# Side-chain requirements of a minibinder for an Nlp/P60 hydrolase

A protein surface that mixes aromatic rings with polar and charged groups poses a chemical problem: a binder must cover the hydrophobic parts while compensating polar groups for the water they lose. The site examined here, on the Nlp/P60 hydrolase from Alicyclobacillaceae, combined loops bearing tryptophan, glycine, aspartate and arginine with a helix bearing glutamine, valine and histidine.

Target sequence: MSEGTSATTTSGQVSTSTAGSATTSSQLPPGVRYDSSVHPLAPLNASYQAKVDAVLQVAKGKLGTPYIWGHNEDRGQYGFDCSNYTAYVYHHALGYKMSGASQVQYHSVGTPVPIKNMRPGDLVIMDKGGHVGIYVGNGQMIQEGGGLKKVGYLPLHPGSYWYKHITVVKRMF

Starting binder sequence: SRERRLRRILEGLKYMRDQIRETLEVLLKENGGKLSEEDMKDFIQFVRNELAKFREFEKKLEEEEKQ

Predicted complex (target, then binder):
Amino acid sequence: MSEGTSATTTSGQVSTSTAGSATTSSQLPPGVRYDSSVHPLAPLNASYQAKVDAVLQVAKGKLGTPYIWGHNEDRGQYGFDCSNYTAYVYHHALGYKMSGASQVQYHSVGTPVPIKNMRPGDLVIMDKGGHVGIYVGNGQMIQEGGGLKKVGYLPLHPGSYWYKHITVVKRMF
Amino acid sequence: SRERRLRRILEGLKYMRDQIRETLEVLLKENGGKLSEEDMKDFIQFVRNELAKFREFEKKLEEEEKQ
């Protein structure tokens, strides 16, 4: 048995946390615990692209949902605020249970990466945790609120309003 | 109903308290049990912003009840 074997070829290894191969992105990011009870769309050891697809599917499933401060549909409430929306998305897409508080997401969730290396699936912290969203590629984020008063897309390309407001980008997988 | 509105207000207060407490705990842990002058200023501004959001929430509940 070799620890150097690709994680994609290591079957039968059961781990309720990270899958544990250096060649995969299956480790849980900081500030996240795993919750399989929601039947995540992507398993913990899914490929990067499968995780992106799951995140986008859950995020898009809530398009148009109104902004309601302090609400999270995980608690049986209709609507979201910005950080409860991001928490909801990673939870149902990937089984990533994390704080719904934007300041906690800013300070302790995910791994910082350079803004120029932002990629689909990254959690984006703006205005020192005053706003958060999920980068979905092509210079766009999906988010709750941010001037729209609902779940929807906003520009996040260089030169756009919210791009200039980025505090940190957080790698989630 | 008015009783339901009061319950939602109380739950909103609890949510706000818990969010602020969780944030302070994270900031203290990140900084070894101390906050710099700048972190303290940022935290106070965060609390003020959350209070403003709570007041907007309460006003929306009142409007919802009238409609």

All structures and binding outcomes described here were computed, not measured. The 67-residue minibinder engaged the target through two helices. Each variant introduced one swap into the working design, meaning the best binder so far, and was compared with it.

## 1. Tyrosine 15 to histidine

Tyr15, in the binder's first helix, rested against the target's loop residues Trp69 and Gly70. Due to its replacement by histidine, the predicted interaction was severely undermined. No reliable binding geometry emerged, so the cause could not be traced to particular contacts.

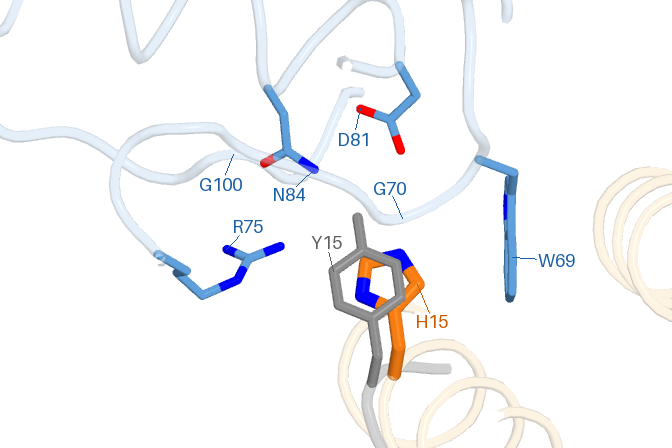
Tyrosine 15 to histidine, with the old side chain in gray, the new one in orange, and target residues including Trp69, Gly70, Asp81 and Asn84 in blue. The close-ups each come from a single predicted structure, whose polar contacts are dashed; only those that persist from model to model count as bonds in the text.

## 2. Phenylalanine 46 to histidine

Phe46, in the binder's second helix, lay against target Gln103. Our calculations indicated that histidine here disfavored complex formation. His46 still met Gln103, but its smaller, more polar ring may have covered that side chain less effectively.

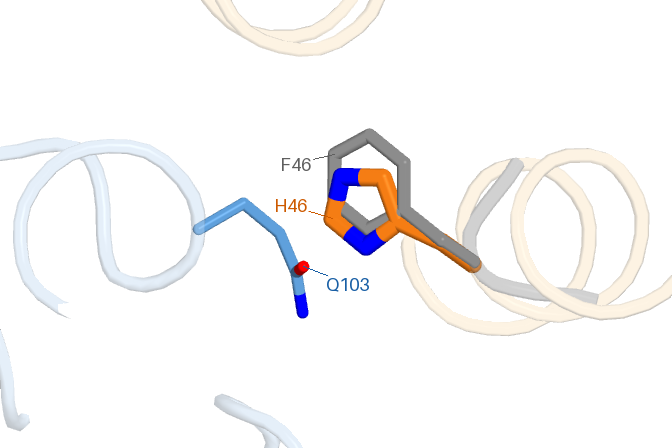
Phenylalanine 46 to histidine, beside target Gln103.

## 3. Tyrosine 15 to arginine

Binder Tyr15, whose ring covered target Trp69 and Gly70, was exchanged for arginine. The variant was predicted to be a much worse binder. It could not be placed on the target with confidence, perhaps because a flexible cation substituted poorly for a neutral ring.

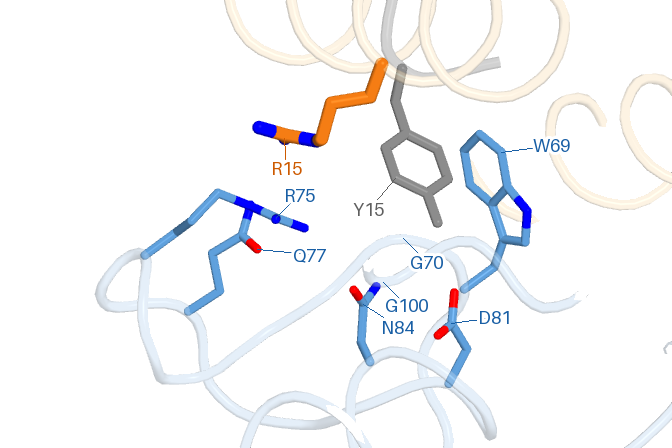
Tyrosine 15 to arginine, with target residues including Trp69, Gly70, Arg75 and Asp81.

## 4. Glutamate 30 to lysine

Glu30, in the binder's first helix, formed a hydrogen bond with target His107. Due to the swap to lysine, the modelled interaction was reinforced, and this variant became the working design. Lys30 only grazed His107 in this model, so direct contacts did not explain the gain. A more favorable local charge balance was one possibility.

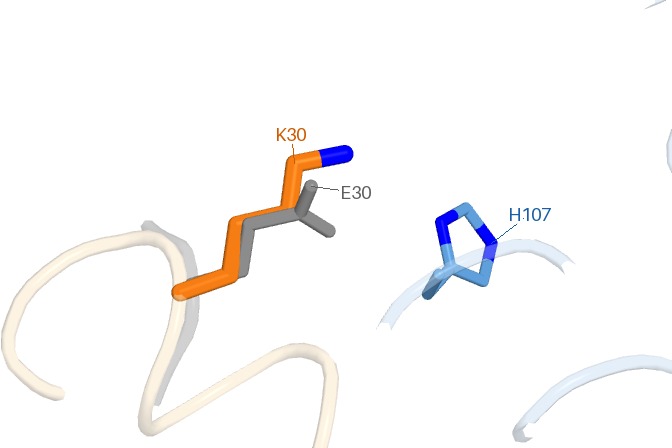
Glutamate 30 to lysine, beside target His107.

## 5. Glutamate 50 to glutamine

Glu50, in the binder's second helix, was hydrogen-bonded to target Trp69. Our calculations indicated that glutamine was roughly neutral toward complex formation, and it was not adopted. Gln50 scarcely reached Trp69, and a hydrogen bond that the working design made between binder Tyr15 and target Asn84 also disappeared. Neither bond appeared indispensable.

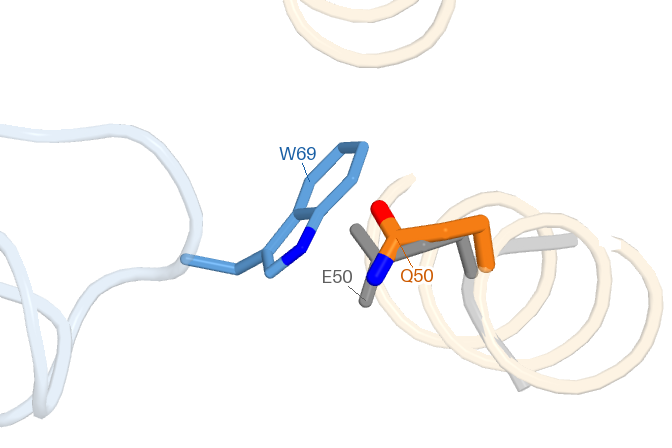
Glutamate 50 to glutamine, beside target Trp69.

## 6. Leucine 27 to tyrosine

Binder Leu27, which leaned on target His107 from the first helix, became tyrosine. The prediction marked this variant as probably a worse binder. Tyr27 kept the His107 contact, but binder Glu50 lost its hydrogen bond to target Trp69. Since that loss had been tolerated before, a poorer fit of the bulkier ring seemed the likelier cause.

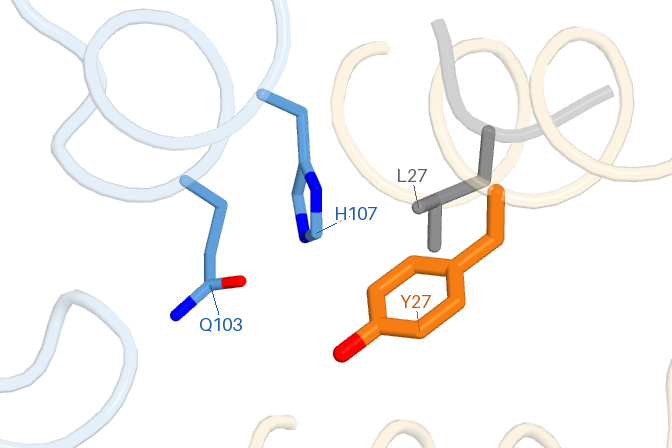
Leucine 27 to tyrosine, with target Gln103 and His107.

## 7. Phenylalanine 57 to arginine

Phe57, in the binder's second helix, packed against target Trp69. With arginine in its place, the predicted interaction was essentially undisturbed, and the working design stayed unchanged. Arg57 also lay against Trp69, where its methylene chain or flat guanidinium group may have stood in for the ring.

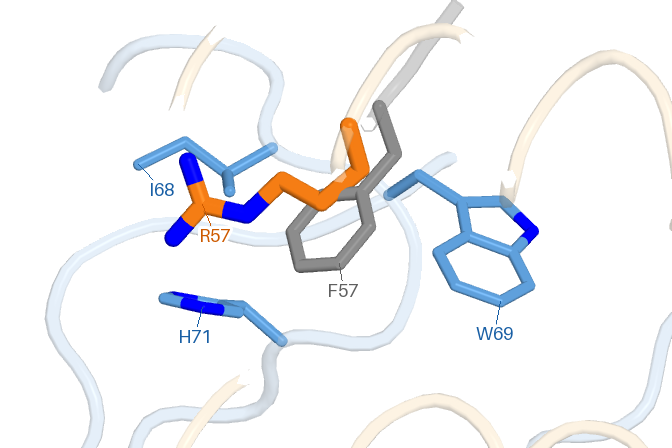
Phenylalanine 57 to arginine, with target Ile68, Trp69 and His71.

## 8. Asparagine 49 to aspartate

Asn49, in the binder's second helix, had no persistent contact with the target. Our calculations indicated that aspartate was about neutral toward complex formation, and the swap was set aside. Asp49 likewise found no regular partner, which probably explained why the added charge mattered little.

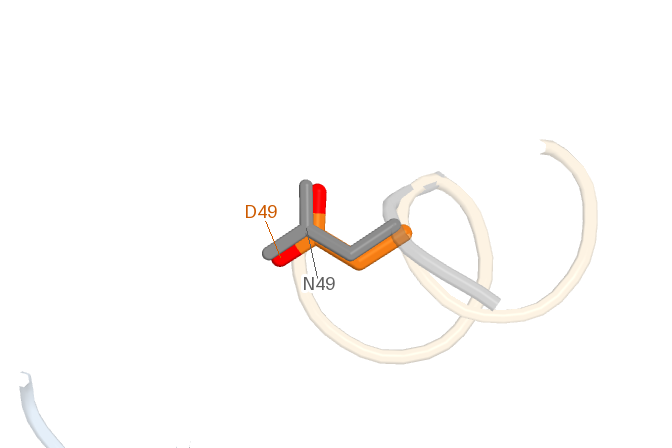
Asparagine 49 to aspartate, with no target residue near enough to be drawn.

## 9. Glycine 12 to isoleucine

Binder Gly12, which only brushed target Trp69 from the first helix, became isoleucine. This was computed to be a probably neutral change and was not retained. Ile12 packed against Trp69, and binder Val26 reached target Ser108, but Trp69 lost its packing with binder Tyr15 and its hydrogen bond with binder Glu50. The gains and losses may have cancelled.

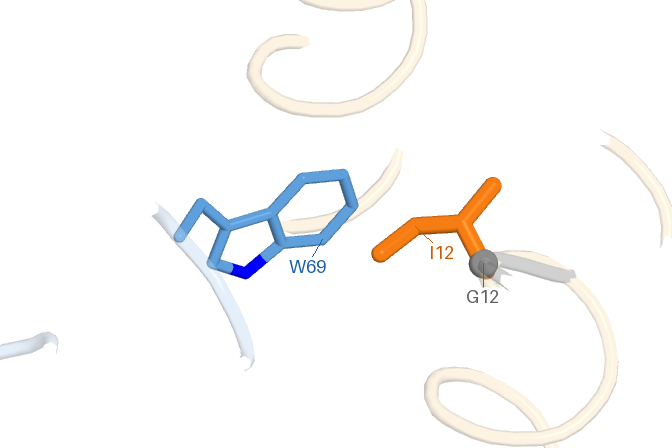
Glycine 12 to isoleucine, beside target Trp69.

## 10. Phenylalanine 57 to isoleucine

The ring of binder Phe57, in contact with target Trp69, gave way to a branched isoleucine. The swap left the modelled interaction largely undisturbed and was not carried forward. Ile57 still pressed against Trp69, suggesting that this contact did not require an aromatic partner.

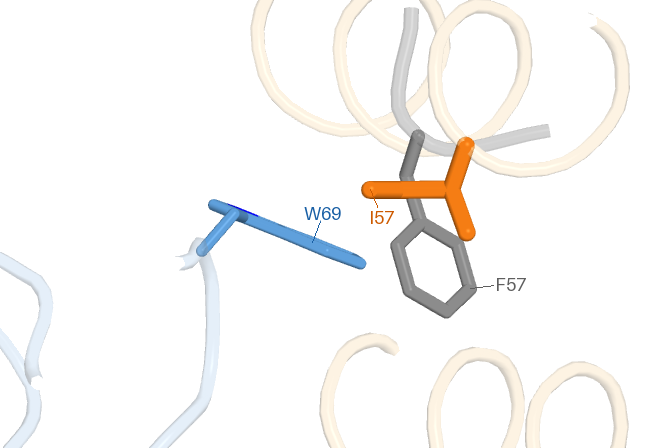
Phenylalanine 57 to isoleucine, beside target Trp69.

## 11. Tyrosine 15 to glutamine

In the working design, binder Tyr15 covered target Trp69 and Gly70 and formed hydrogen bonds with target Asp81 and Asn84. Our calculations indicated that glutamine disfavored complex formation. Gln15 preserved only the Gly70 contact. Its amide, although capable of hydrogen bonding, apparently lacked the reach and broad face of tyrosine.

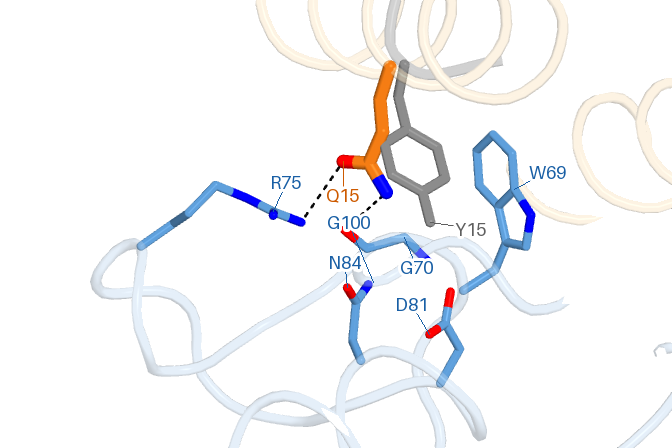
Tyrosine 15 to glutamine, with target residues including Trp69, Gly70, Asp81 and Asn84.

## 12. Phenylalanine 57 to tyrosine

Binder Phe57, lying against target Trp69, was changed to tyrosine, which added a hydroxyl group. The variant was predicted to be a better binder and became the working design. Tyr57 packed against target Ile68, Trp69 and His71 and formed a hydrogen bond with His71, while binder Val26 gained contact with target Ser108. This wider hold on the loop, which neither arginine nor isoleucine had achieved, plausibly accounted for the improvement.

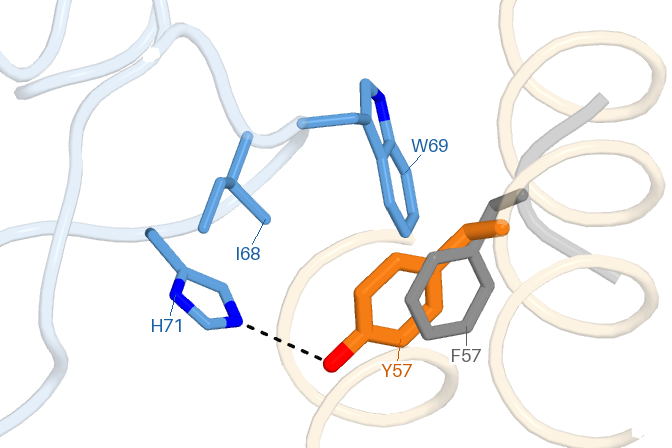
Phenylalanine 57 to tyrosine, with target Ile68, Trp69 and His71.

## 13. Tyrosine 15 to glutamate

Binder Tyr15 still lay over target Trp69 and Gly70 and bonded to Asp81 and Asn84. Due to the swap to glutamate, the predicted interaction was greatly undermined. Glu15 traded all these contacts for a salt bridge with target Arg75. The ion pair apparently could not repay the loss, and nearby Asp81 may have repelled the new carboxylate.

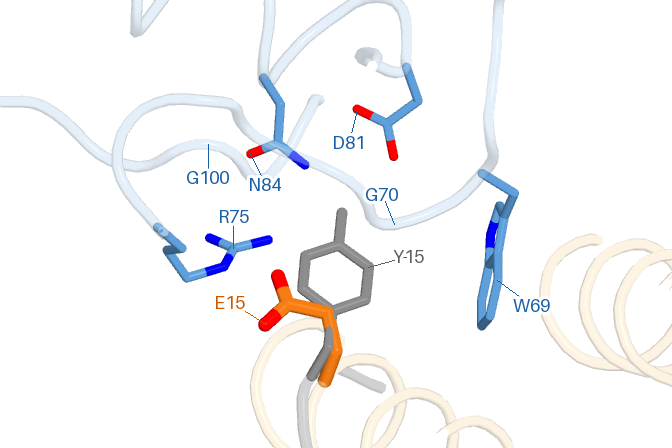
Tyrosine 15 to glutamate, with target residues including Trp69, Arg75, Asp81 and Asn84.

## 14. Glutamate 22 to tyrosine

Glu22, in the binder's first helix, was hydrogen-bonded to target Ser99 and rested on target Val104. Our calculations indicated that tyrosine strongly disfavored complex formation. Tyr22 lost the Ser99 bond and hardly met Val104. Binder Val26 also lost its packing with target Val104 and Ser108, and binder Tyr57 its hydrogen bond with target His71. Such scattered losses suggested that the binder's seating had shifted.

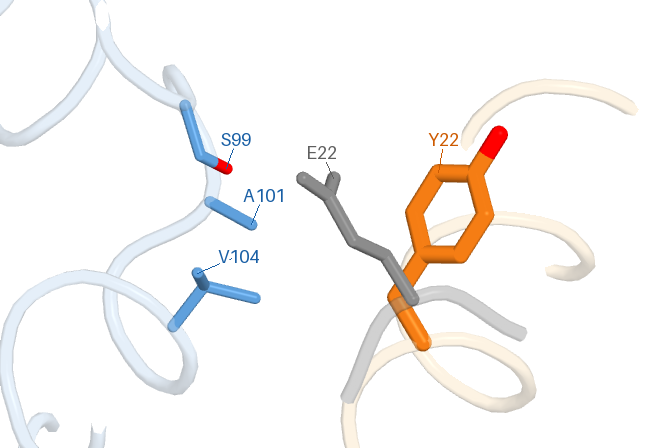
Glutamate 22 to tyrosine, with target Ser99, Ala101 and Val104.

## 15. Tyrosine 15 to histidine, alongside Lys30 and Tyr57

Histidine again replaced binder Tyr15, which now bonded to target Asp81 and Asn84 besides covering Trp69 and Gly70. The prediction pointed to a worse binder. His15 maintained the packing but made neither hydrogen bond, suggesting that the shorter side chain could fill only part of tyrosine's role.

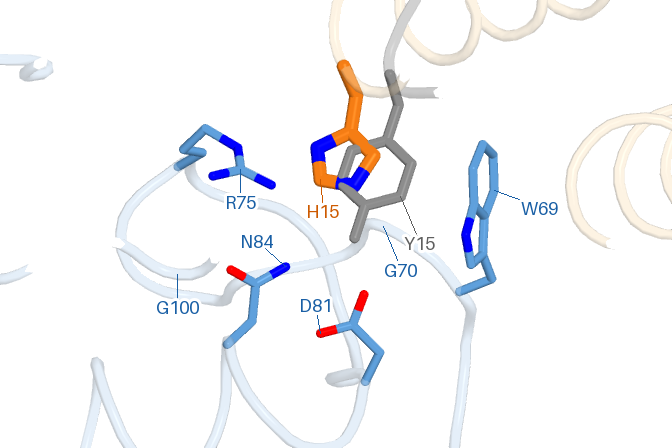
Tyrosine 15 to histidine, with target residues including Trp69, Gly70, Asp81 and Asn84.

## 16. Arginine 5 to alanine

Arg5, early in the binder's first helix, made no sustained target contact. After truncation to alanine, the computed interaction was essentially undisturbed, and the swap was not kept. Ala5 also lacked a stable partner. Binder Tyr15 lost its hydrogen bond to target Asp81, apparently at little cost while its other contacts remained.

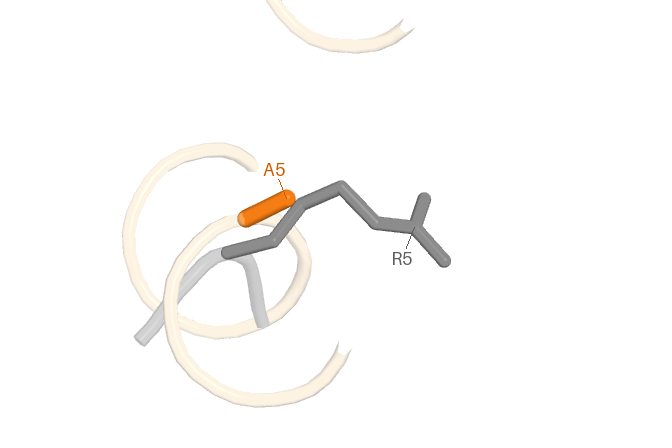
Arginine 5 to alanine, with no target residue close enough to appear.

## 17. Lysine 59 to glutamate

Lys59, in the binder's second helix, did not consistently touch the target. Our calculations indicated that glutamate was about neutral toward complex formation, and lysine was retained. Glu59 also stayed out of the interface, which probably made the charge reversal tolerable, although the bond between binder Tyr15 and target Asp81 was again lost.

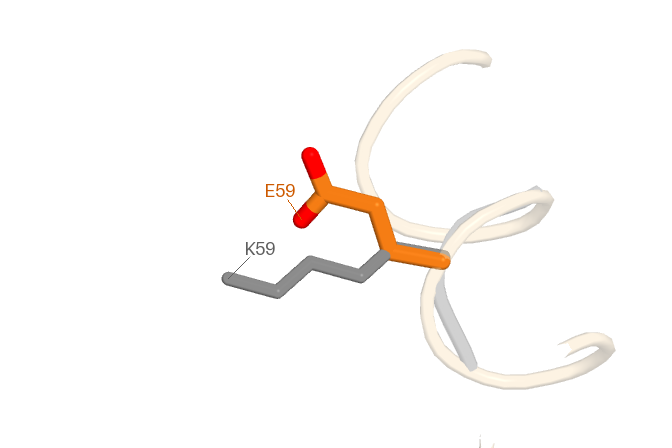
Lysine 59 to glutamate, with the old binder laid onto the new pose and no target residue near enough to be drawn.

## The resulting design and the preferences of the site

The best design overall carried two swaps, glutamate 30 to lysine and phenylalanine 57 to tyrosine.

Final binder sequence: SRERRLRRILEGLKYMRDQIRETLEVLLKKNGGKLSEEDMKDFIQFVRNELAKFREYEKKLEEEEKQ

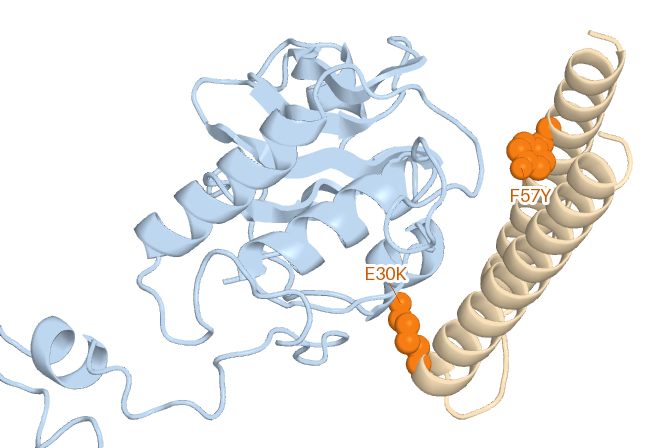
The whole final complex, with the target in pale blue, the binder in pale orange, and the changed side chains, Lys30 and Tyr57, as orange spheres.

This design was predicted to bind far better than the starting one, and its interface was modelled with confidence. Binder Tyr15, Met16, Glu50, Lys53, Phe54 and Tyr57 surrounded target Trp69. Along the target helix, binder Thr23 and Phe46 met Gln103, while binder Val26, Leu27 and Lys30 met His107, the lysine now through a hydrogen bond. Binder Gln19 lay against target Ala101, and binder Glu38 and Asp42 formed salt bridges with target Lys128, although no swap tested these three positions.

At the target's loops, the predictions favored tyrosine at binder positions 15 and 57, where it combined ring packing with hydrogen bonding. Position 15 was strict: histidine, glutamine, arginine and glutamate all fared worse, even though losing one of the tyrosine's hydrogen bonds was tolerated. Position 57 accepted several side chains against target Trp69, but of those tried only tyrosine improved on phenylalanine.

Elsewhere in the binder, the predictions favored glutamate at 22 to bond with target Ser99, hydrophobic leucine at 27 and phenylalanine at 46, and lysine over glutamate at 30. The swaps at 5, 12, 49, 50 and 59 made little difference. The changes they argued against were a bulky tyrosine at 22 or 27, a polar histidine at 46, and every tested replacement of Tyr15.